# Recognizing a long helix on a MarR family regulator

An exposed helix is an awkward surface to bind. Its nonpolar side chains lie in a narrow strip among charged ones, so a partner must exclude water from the strip while accommodating the charges beside it. The target here, a MarR family EPS-associated transcriptional regulator from Betaproteobacteria, poses this problem to a 91-residue minibinder. All structures and outcomes described are computed predictions, not experimental findings.

Target sequence: MTLQEQAHLRILKMISDEPQISQRALADRLGISVGKANYLIKALAGKGLIKLENLQHTQGVKAKLKKVTYLLTPKGIMERISLTRNYLARMEEEYEALKAEVAVLDREEASKLIAGRNYK

Starting binder: SRLERIAEEAAEVLRAFGRLSPREREREVERIERRVDREERRRGRRGGALLRLARALVRILRQAEEQNGEHPEFLEFMADLVLDALRRRRQ

In silico complex, binder last:
């Protein structure tokens, strides 16, 4: 999984969990600049993976954007699922590697115990 | 041994990973990786299961860092697998 794919997965997950998350909060959680978070959000929207819904007009005296809601498109939902599956598959491979090395360590300890006892 | 201590520390960082900030994760992963690198150089070409375990833990930490510590229960499960094995070894 590339760095860009990893960032996309994290953004898709956060938006799925918190559709009204601010770009600043998203940037803080990702450990990136707000500018980079905005760039990545625009990239996901350009790919048709998310869409932005603005519930209030930003014109006027109260030009305070009440909220921007992010929605995963059907394509975005399927992409999130695919990326999640890929990450978990890779981590499962690492779990099998850990398990194999633990088994070697346990076998080494068992051999030392048997050798130290002398078979009766 | 020094390598057992490094593996233990790597597993402890992994166990706590979901509770660390992104900056703390980066710092801890770099620290562990440097220690594994140094220990590998000291031991020469020969690495045992402990070195391979420490290397696997570094790979897991790097991947978990990339995903901001997502799925902390899985990270804790893997960490506990290693910690339990190291505890048995110290008997």
């Amino acid at each position: 999984m590339t760095l860009q794919e990893q960032a996309h997965l994290r953004i898709l997950k956060m938006i799925s969990d918190e559709p009204q998350i601010s770009q600043r909060a998203l940037a803080d959680r990702l450990g990136i600049s707000v500018g980079k978070a905005n760039y990545l959000i625009k990239a996901l929207a350009g790919k048709g993976l998310i869409k932005l819904e603005n519930l209030q007009h930003t014109q006027g005296v109260k030009a305070k954007l009440k909220k921007v809601t992010y929605l995963l498109t059907p394509k975005g939902i399927m992409e999130r699922i695919s990326l999640t599956r890929n990450y978990l598959a890779r981590m499962e491979e690492e779990y099998e590697a850990l398990k194999a090395e633990v088994a070697v360590l346990d076998r080494e300890e068992a051999s030392k115990l048997i050798a130290g006892r002398n078979y009766k | 041994s020094r390598l057992e201590r490094i593996a233990e520390e790597a597993a402890e960082v992994l166990r706590a990973f979901g509770r660390l900030s992104p900056r703390e994760r980066e710092r801890e992963v770099e620290r562990i990786e440097r220690r594994v690198d140094r220990e590998e150089r000291r031991r020469g070409r020969r690495g045992g299961a402990l070195l391979r375990l420490a290397r696997a833990l570094v790979r897991i930490l790097r991947q978990a860092e990339e995903q901001n510590g997502e799925h902390p229960e899985f990270l804790e499960f893997m960490a506990d697998l290693v910690l339990d094995a190291l505890r048995r070894r110290r008997q």

The binder's third and fourth helices lie along the target's Met91, Tyr95, Leu98, Val102 and Leu105, with binder arginines reaching to nearby acidic residues. Each round makes a pair of substitutions in the parent, the best design so far. Substitutions always refer to the binder.

## The end of helix 3 and the face of helix 4

Round 1 assesses Q67E with F74I, and the binder is predicted to perform like the parent. Binder Gln67 hydrogen-bonds to the backbone of target Gln6 and rests against Leu9, Arg10 and Tyr87; glutamate keeps only Tyr87. Isoleucine gives up Phe74's packing on target Met91 and Tyr95. The contacts do not explain why these losses cost so little. The parent stays.

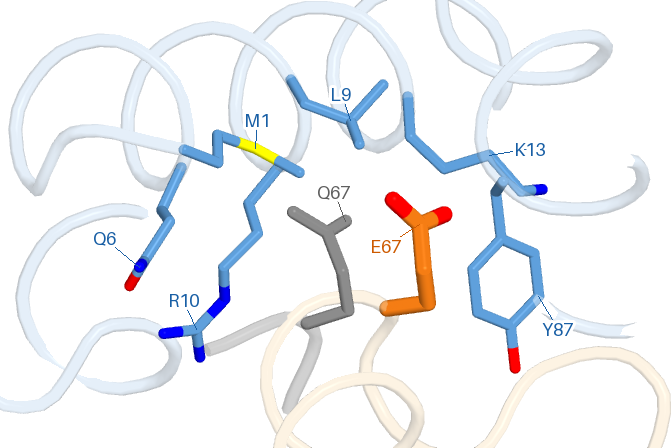
Q67E near target Gln6, Leu9, Arg10 and Tyr87, with the old side chain gray, the new one orange and target residues blue. In every panel, a dashed line is a polar contact in that particular model; the text goes by what most predictions agree on, which may be fewer bonds.

With Q67S and V82F in place in round 2, predicted binding is far worse. The variant cannot be placed reliably on the target. Serine may be too short to reach glutamine's partners, and phenylalanine may crowd the spot where binder Val82 meets target Leu98, but the effects cannot be separated.

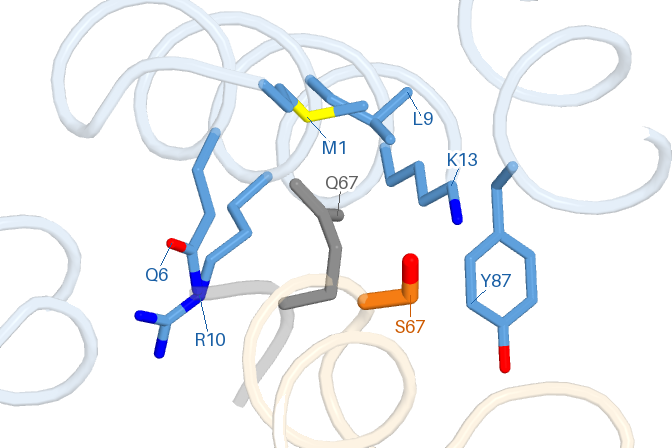
Q67S, with target Gln6, Leu9, Arg10 and Tyr87.

In round 3, F77P with R89M gives a binder modelled as about equally effective, and the parent is retained. Proline nearly loses Phe77's contact with target Tyr95. Methionine trades Arg89's salt bridges to target Glu108 and Glu109 for packing on Leu105 and Glu109, and removes a positive charge near Lys112. Gains and losses may cancel.

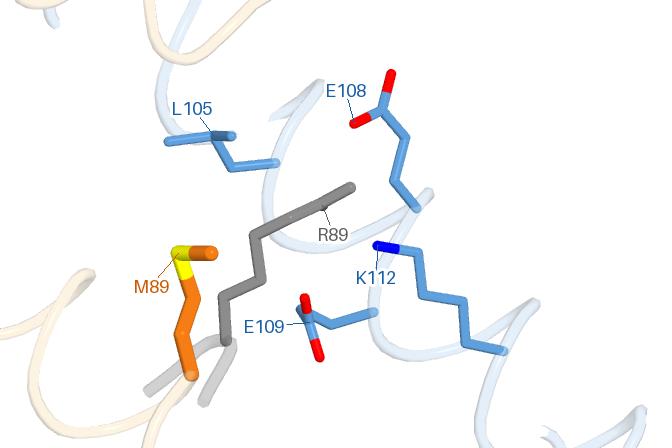
R89M beside target Leu105, Glu108, Glu109 and Lys112.

## The nonpolar strip and its borders

Once L57M and R59V are made in round 4, the predicted interaction is weakened. Methionine meets target Leu98 as leucine does. Valine still touches target Glu94 but cannot replace Arg59's salt bridge, the likelier source of the loss.

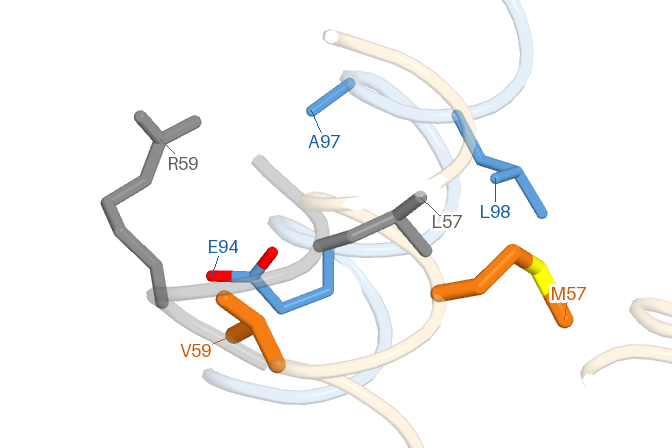
R59V and L57M opposite target Glu94, Ala97 and Leu98.

Round 5 tests A49H with F74Y, and the binder is predicted to underperform the parent. Binder Ala49 fits against target Val104 and Leu105, whereas histidine reaches only Val104. Tyrosine at 74 keeps target Met91 but loses Tyr95. Binder Leu53 and Leu81 also part from target Leu98 and Tyr95, respectively, suggesting that added bulk shifts the helices.

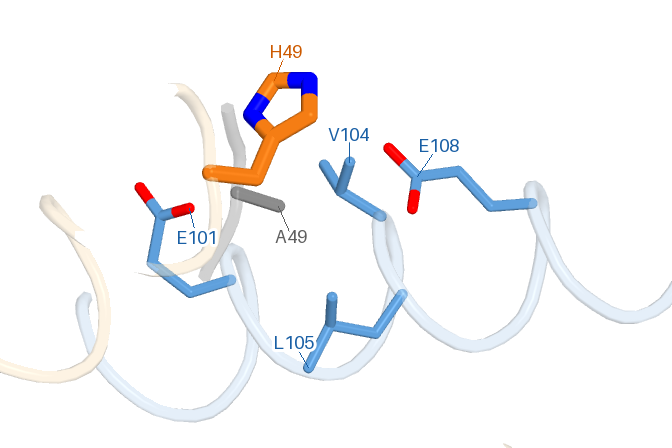
A49H among target Glu101, Val104, Leu105 and Glu108.

With E66A and F77E in round 6, the binder is expected to bind better, and it becomes the parent. Alanine gives up Glu66's hydrogen bond to target Gln6 and only grazes that region. Glutamate at 77 lies against target Tyr95, as phenylalanine does, and adds a hydrogen bond to it, while binder Leu81 gains contact with target Val102. A carboxylate suits a tyrosine hydroxyl, though either substitution could contribute.

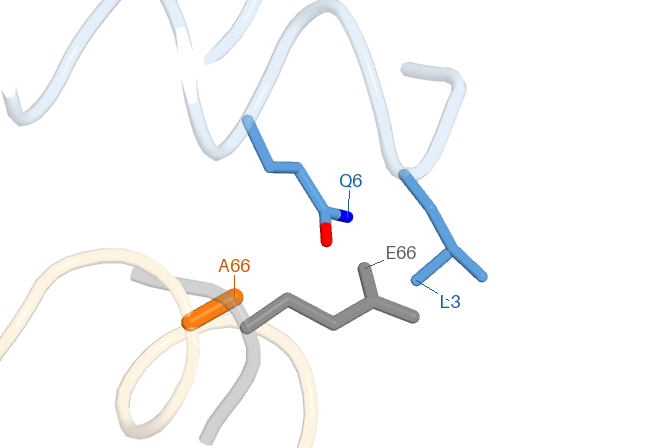
E66A near target Leu3 and Gln6.

## Around target Tyr87

The round 7 variant, Q63F with Q67G, is a weaker binder in the model. In the parent, Gln63 touches target Met91 and hydrogen-bonds to Glu94. Phenylalanine spreads over Met1, Tyr87, Arg90 and Met91 but forfeits that bond. Glycine loses Gln67's bond to the target backbone and most of its packing, and may also loosen the binder's helix.

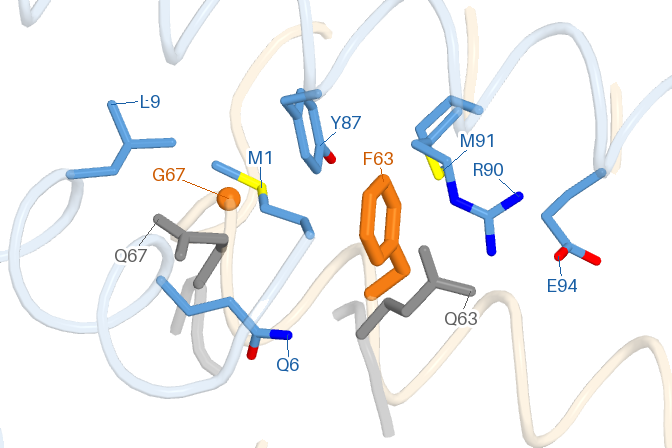
Q63F and Q67G with target Gln6, Tyr87, Arg90, Met91 and Glu94.

Once P22E and H71F are made in round 8, the predicted interaction is strengthened, and both are carried forward. Pro22, on binder helix 2, has no lasting target contact, whereas glutamate forms salt bridges with target Arg10 and Arg29. In the binder's loop, His71 touches only target Leu88, while phenylalanine covers Thr84, Tyr87 and Leu88. Charge pairing, nonpolar burial or both may account for the gain.

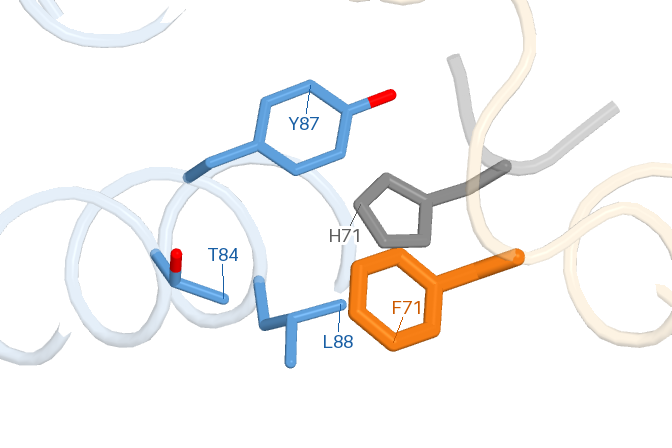
H71F against target Thr84, Tyr87 and Leu88.

Round 9 assesses F71W with E77D, and the binder is predicted to fall short of the new parent. Tryptophan only brushes target Tyr87, apparently too large for the patch that phenylalanine covers. Aspartate, a methylene shorter than glutamate, still touches target Tyr95 but loses the hydrogen bond. New contacts from binder Glu70 and Pro72 seem insufficient to compensate.

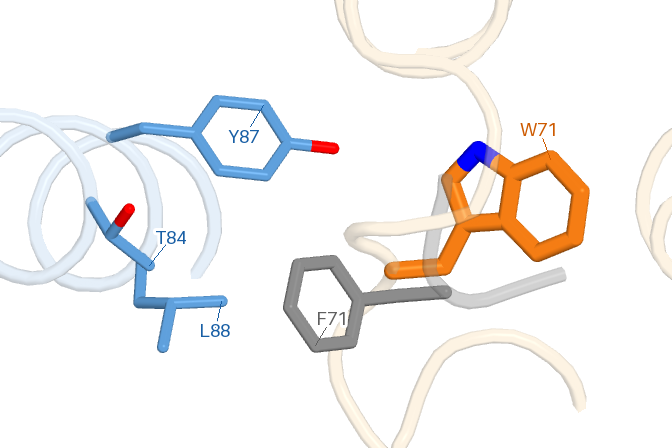
F71W beside target Thr84, Tyr87 and Leu88.

With Q63S and Q67D in place in round 10, computed binding is far worse. Serine exchanges Gln63's target partners, Met91 and Glu94, for Tyr87 and a hydrogen bond to Arg90. Aspartate keeps Tyr87 but loses Leu9 and the bond to the Gln6 backbone. The backbone hydrogen bond between binder Ala66 and target Arg10 also disappears. Shorter side chains may fail to span this polar junction.

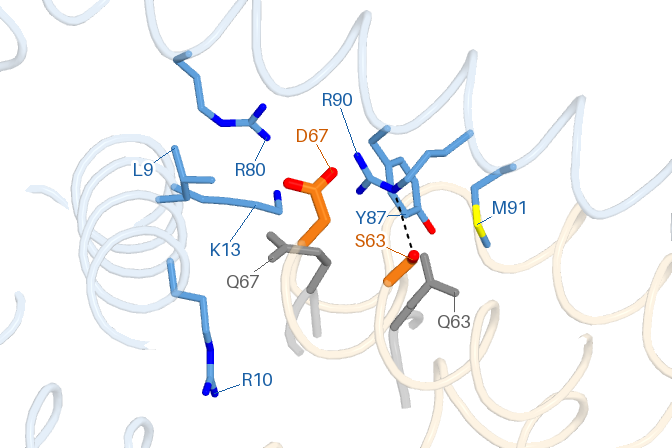
Q67D and Q63S with target Leu9, Arg10, Tyr87, Arg90 and Met91.

## The acidic flank and the central packing

In round 11, R52Y with R59N yields a weaker predicted binder. The parent's Arg52 and Arg59 pair with target Glu101 and Glu94. Tyrosine retains only packing on Glu101, and asparagine scarcely reaches Glu94. As in round 4, the result suggests that positive charge is useful along this flank.

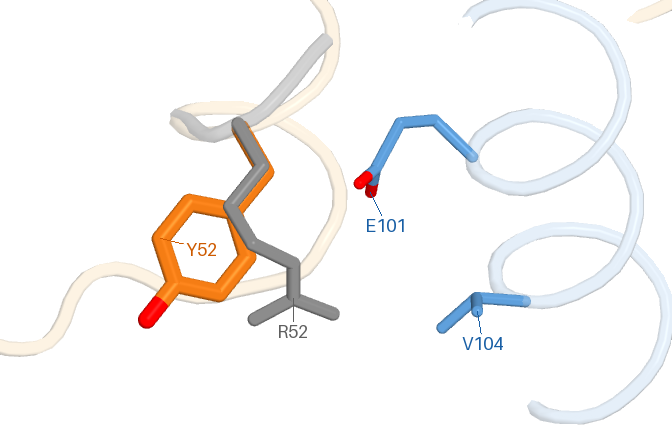
R52Y near target Glu101 and Val104.

Once L81Y and R88K are made in round 12, the modelled interaction is about as strong as before, and the parent stays. Tyrosine keeps Leu81's contacts with target Tyr95, Lys99 and Val102, though not Leu98. Lysine does not sustain Arg88's salt bridge to target Asp106, hinting that this peripheral pair contributes little.

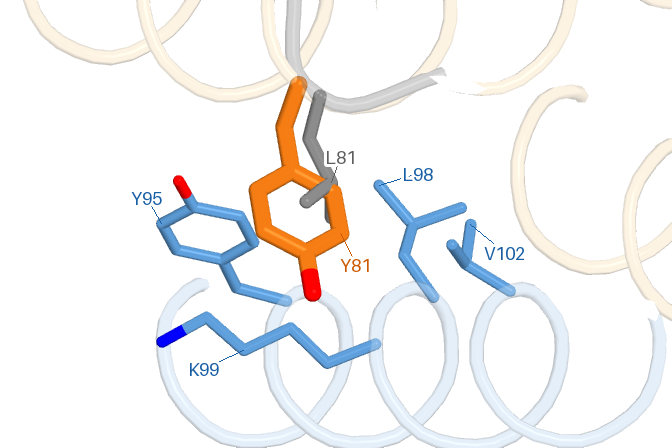
L81Y among target Tyr95, Leu98, Lys99 and Val102.

Round 13 tests I60W with Q67E, and the binder is predicted to underperform the parent by a wide margin, with no dependable bound arrangement. Binder Ile60 sits among target Met91, Glu94 and Leu98, where an indole may not fit. Because Q67E is tolerated in round 1, suspicion falls on tryptophan, although the parent and the accompanying substitution both differ.

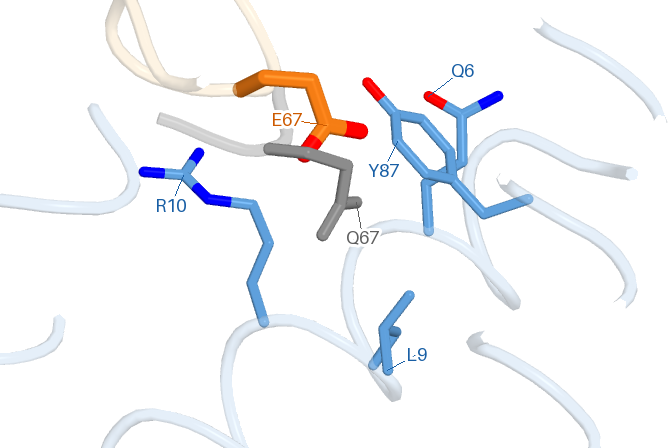
Q67E, with target Gln6, Leu9, Arg10 and Tyr87.

With R88M and R89P in round 14, the binder is expected to bind about the same, and neither is kept. The arginines' salt bridges to target Asp106 and Glu109 vanish, and neither replacement makes a persistent contact. Ion pairs near a chain end are often worth little, and removing the charge near target Lys112 may offset some loss.

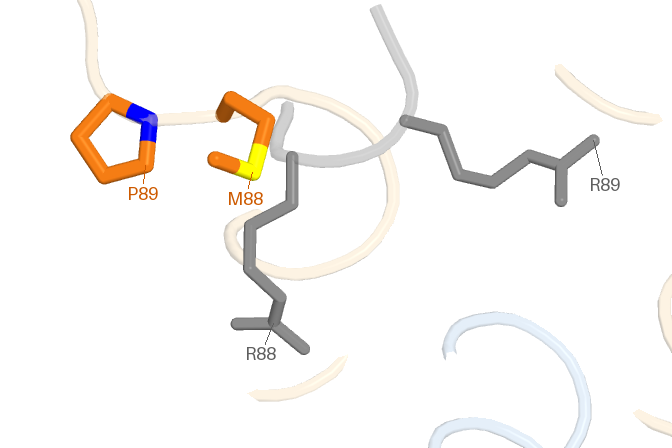
R89P and R88M, with the old binder laid onto the new pose and no target residue close enough to draw.

The round 15 variant, R52Y with Q63Y, is computed to be a weaker binder. Position 52 again loses its salt bridge to target Glu101. Tyrosine at 63 contacts target Gln6, Arg90 and Met91, hydrogen-bonding to Arg90 instead of Glu94. Binder Leu53 and Met78 leave target Leu98, and Ile60 leaves Met91, so the new contacts may come at the expense of central packing.

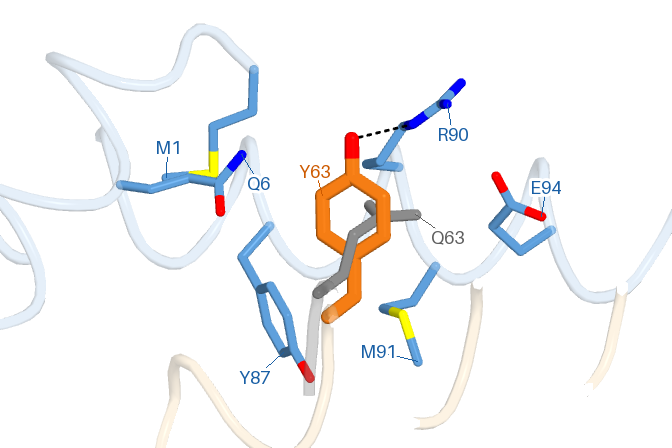
Q63Y among target Gln6, Tyr87, Arg90, Met91 and Glu94.

## Along the strip and across to helix 2

Once L50Q and F71S are made in round 16, the predicted interaction is severely undermined, and the model finds no convincing placement. Binder Leu50 covers target Leu105 at one end of the strip, and Phe71 covers Thr84, Tyr87 and Leu88 at the other. Polar replacements plausibly loosen both ends at once.

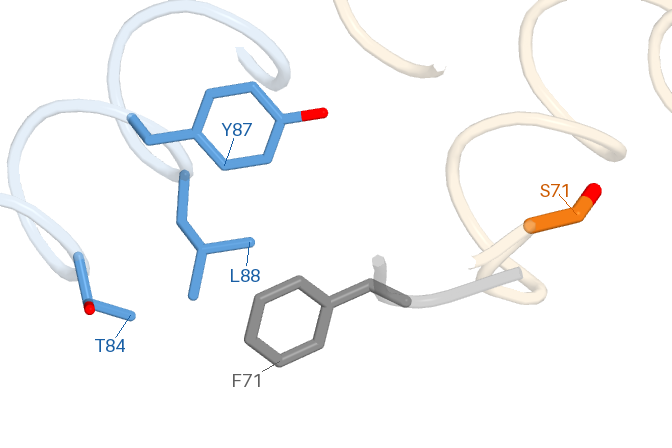
F71S near target Thr84, Tyr87 and Leu88, with the variant laid onto the parent's pose.

Round 17 assesses E26R with A56V, and the binder is predicted to outperform the parent, so both are kept. Binder Glu26 makes no stable contact, whereas arginine hydrogen-bonds to the backbone of target Arg29, against which binder Glu22 now also packs. Ala56 only skims target Glu94 and Leu98, while valine settles on Ala97 and Leu98, probably filling a small gap. Their separate contributions are unknown.

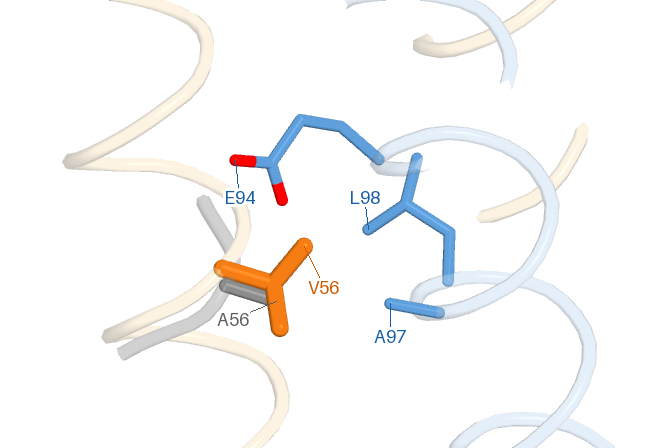
A56V opposite target Glu94, Ala97 and Leu98.

## The interface as a whole

The best design carries P22E, E26R, A56V, E66A, H71F and F77E. It is predicted to bind far better than the starting binder, and its interface is modelled with confidence.

Final binder: SRLERIAEEAAEVLRAFGRLSERERRREVERIERRVDREERRRGRRGGALLRLARVLVRILRQAEAQNGEFPEFLEEMADLVLDALRRRRQ

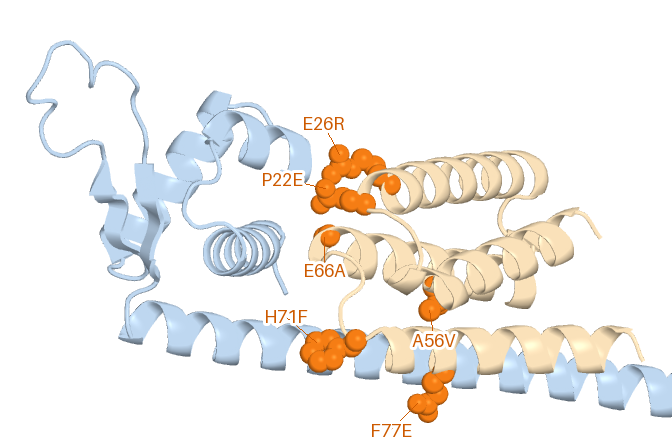
The final complex, with the target pale blue, the binder pale orange and side chains that differ from the start as orange spheres.

Because substitutions come in pairs, the preferences at single positions are inferences. The predictions favor closely fitted nonpolar side chains along the target's strip: binder Ala49 and Leu50 at target Leu105, moderately sized residues at 53, 56, 57, 60, 78 and 82 around Leu98, and phenylalanine at 71 over Thr84, Tyr87 and Leu88.

At the borders they favor polar side chains with reach. Binder Arg52 and Arg59 meet target Glu101 and Glu94, binder Glu77 bonds to target Tyr95, and glutamines at 63 and 67 bond to Glu94 and the Gln6 backbone. On helix 2, Glu22 pairs with target Arg10 and Arg29, and Arg26 reaches the Arg29 backbone. Binder positions 88 and 89 appear permissive, and 81 accepts tyrosine.

The predictions disfavor variants that put bulky rings at binder positions 49, 60, 63 or 82, shorten 63, 67 or 77, remove the charge at 52 or 59, enlarge 71 to tryptophan, or make 50 and 71 polar together.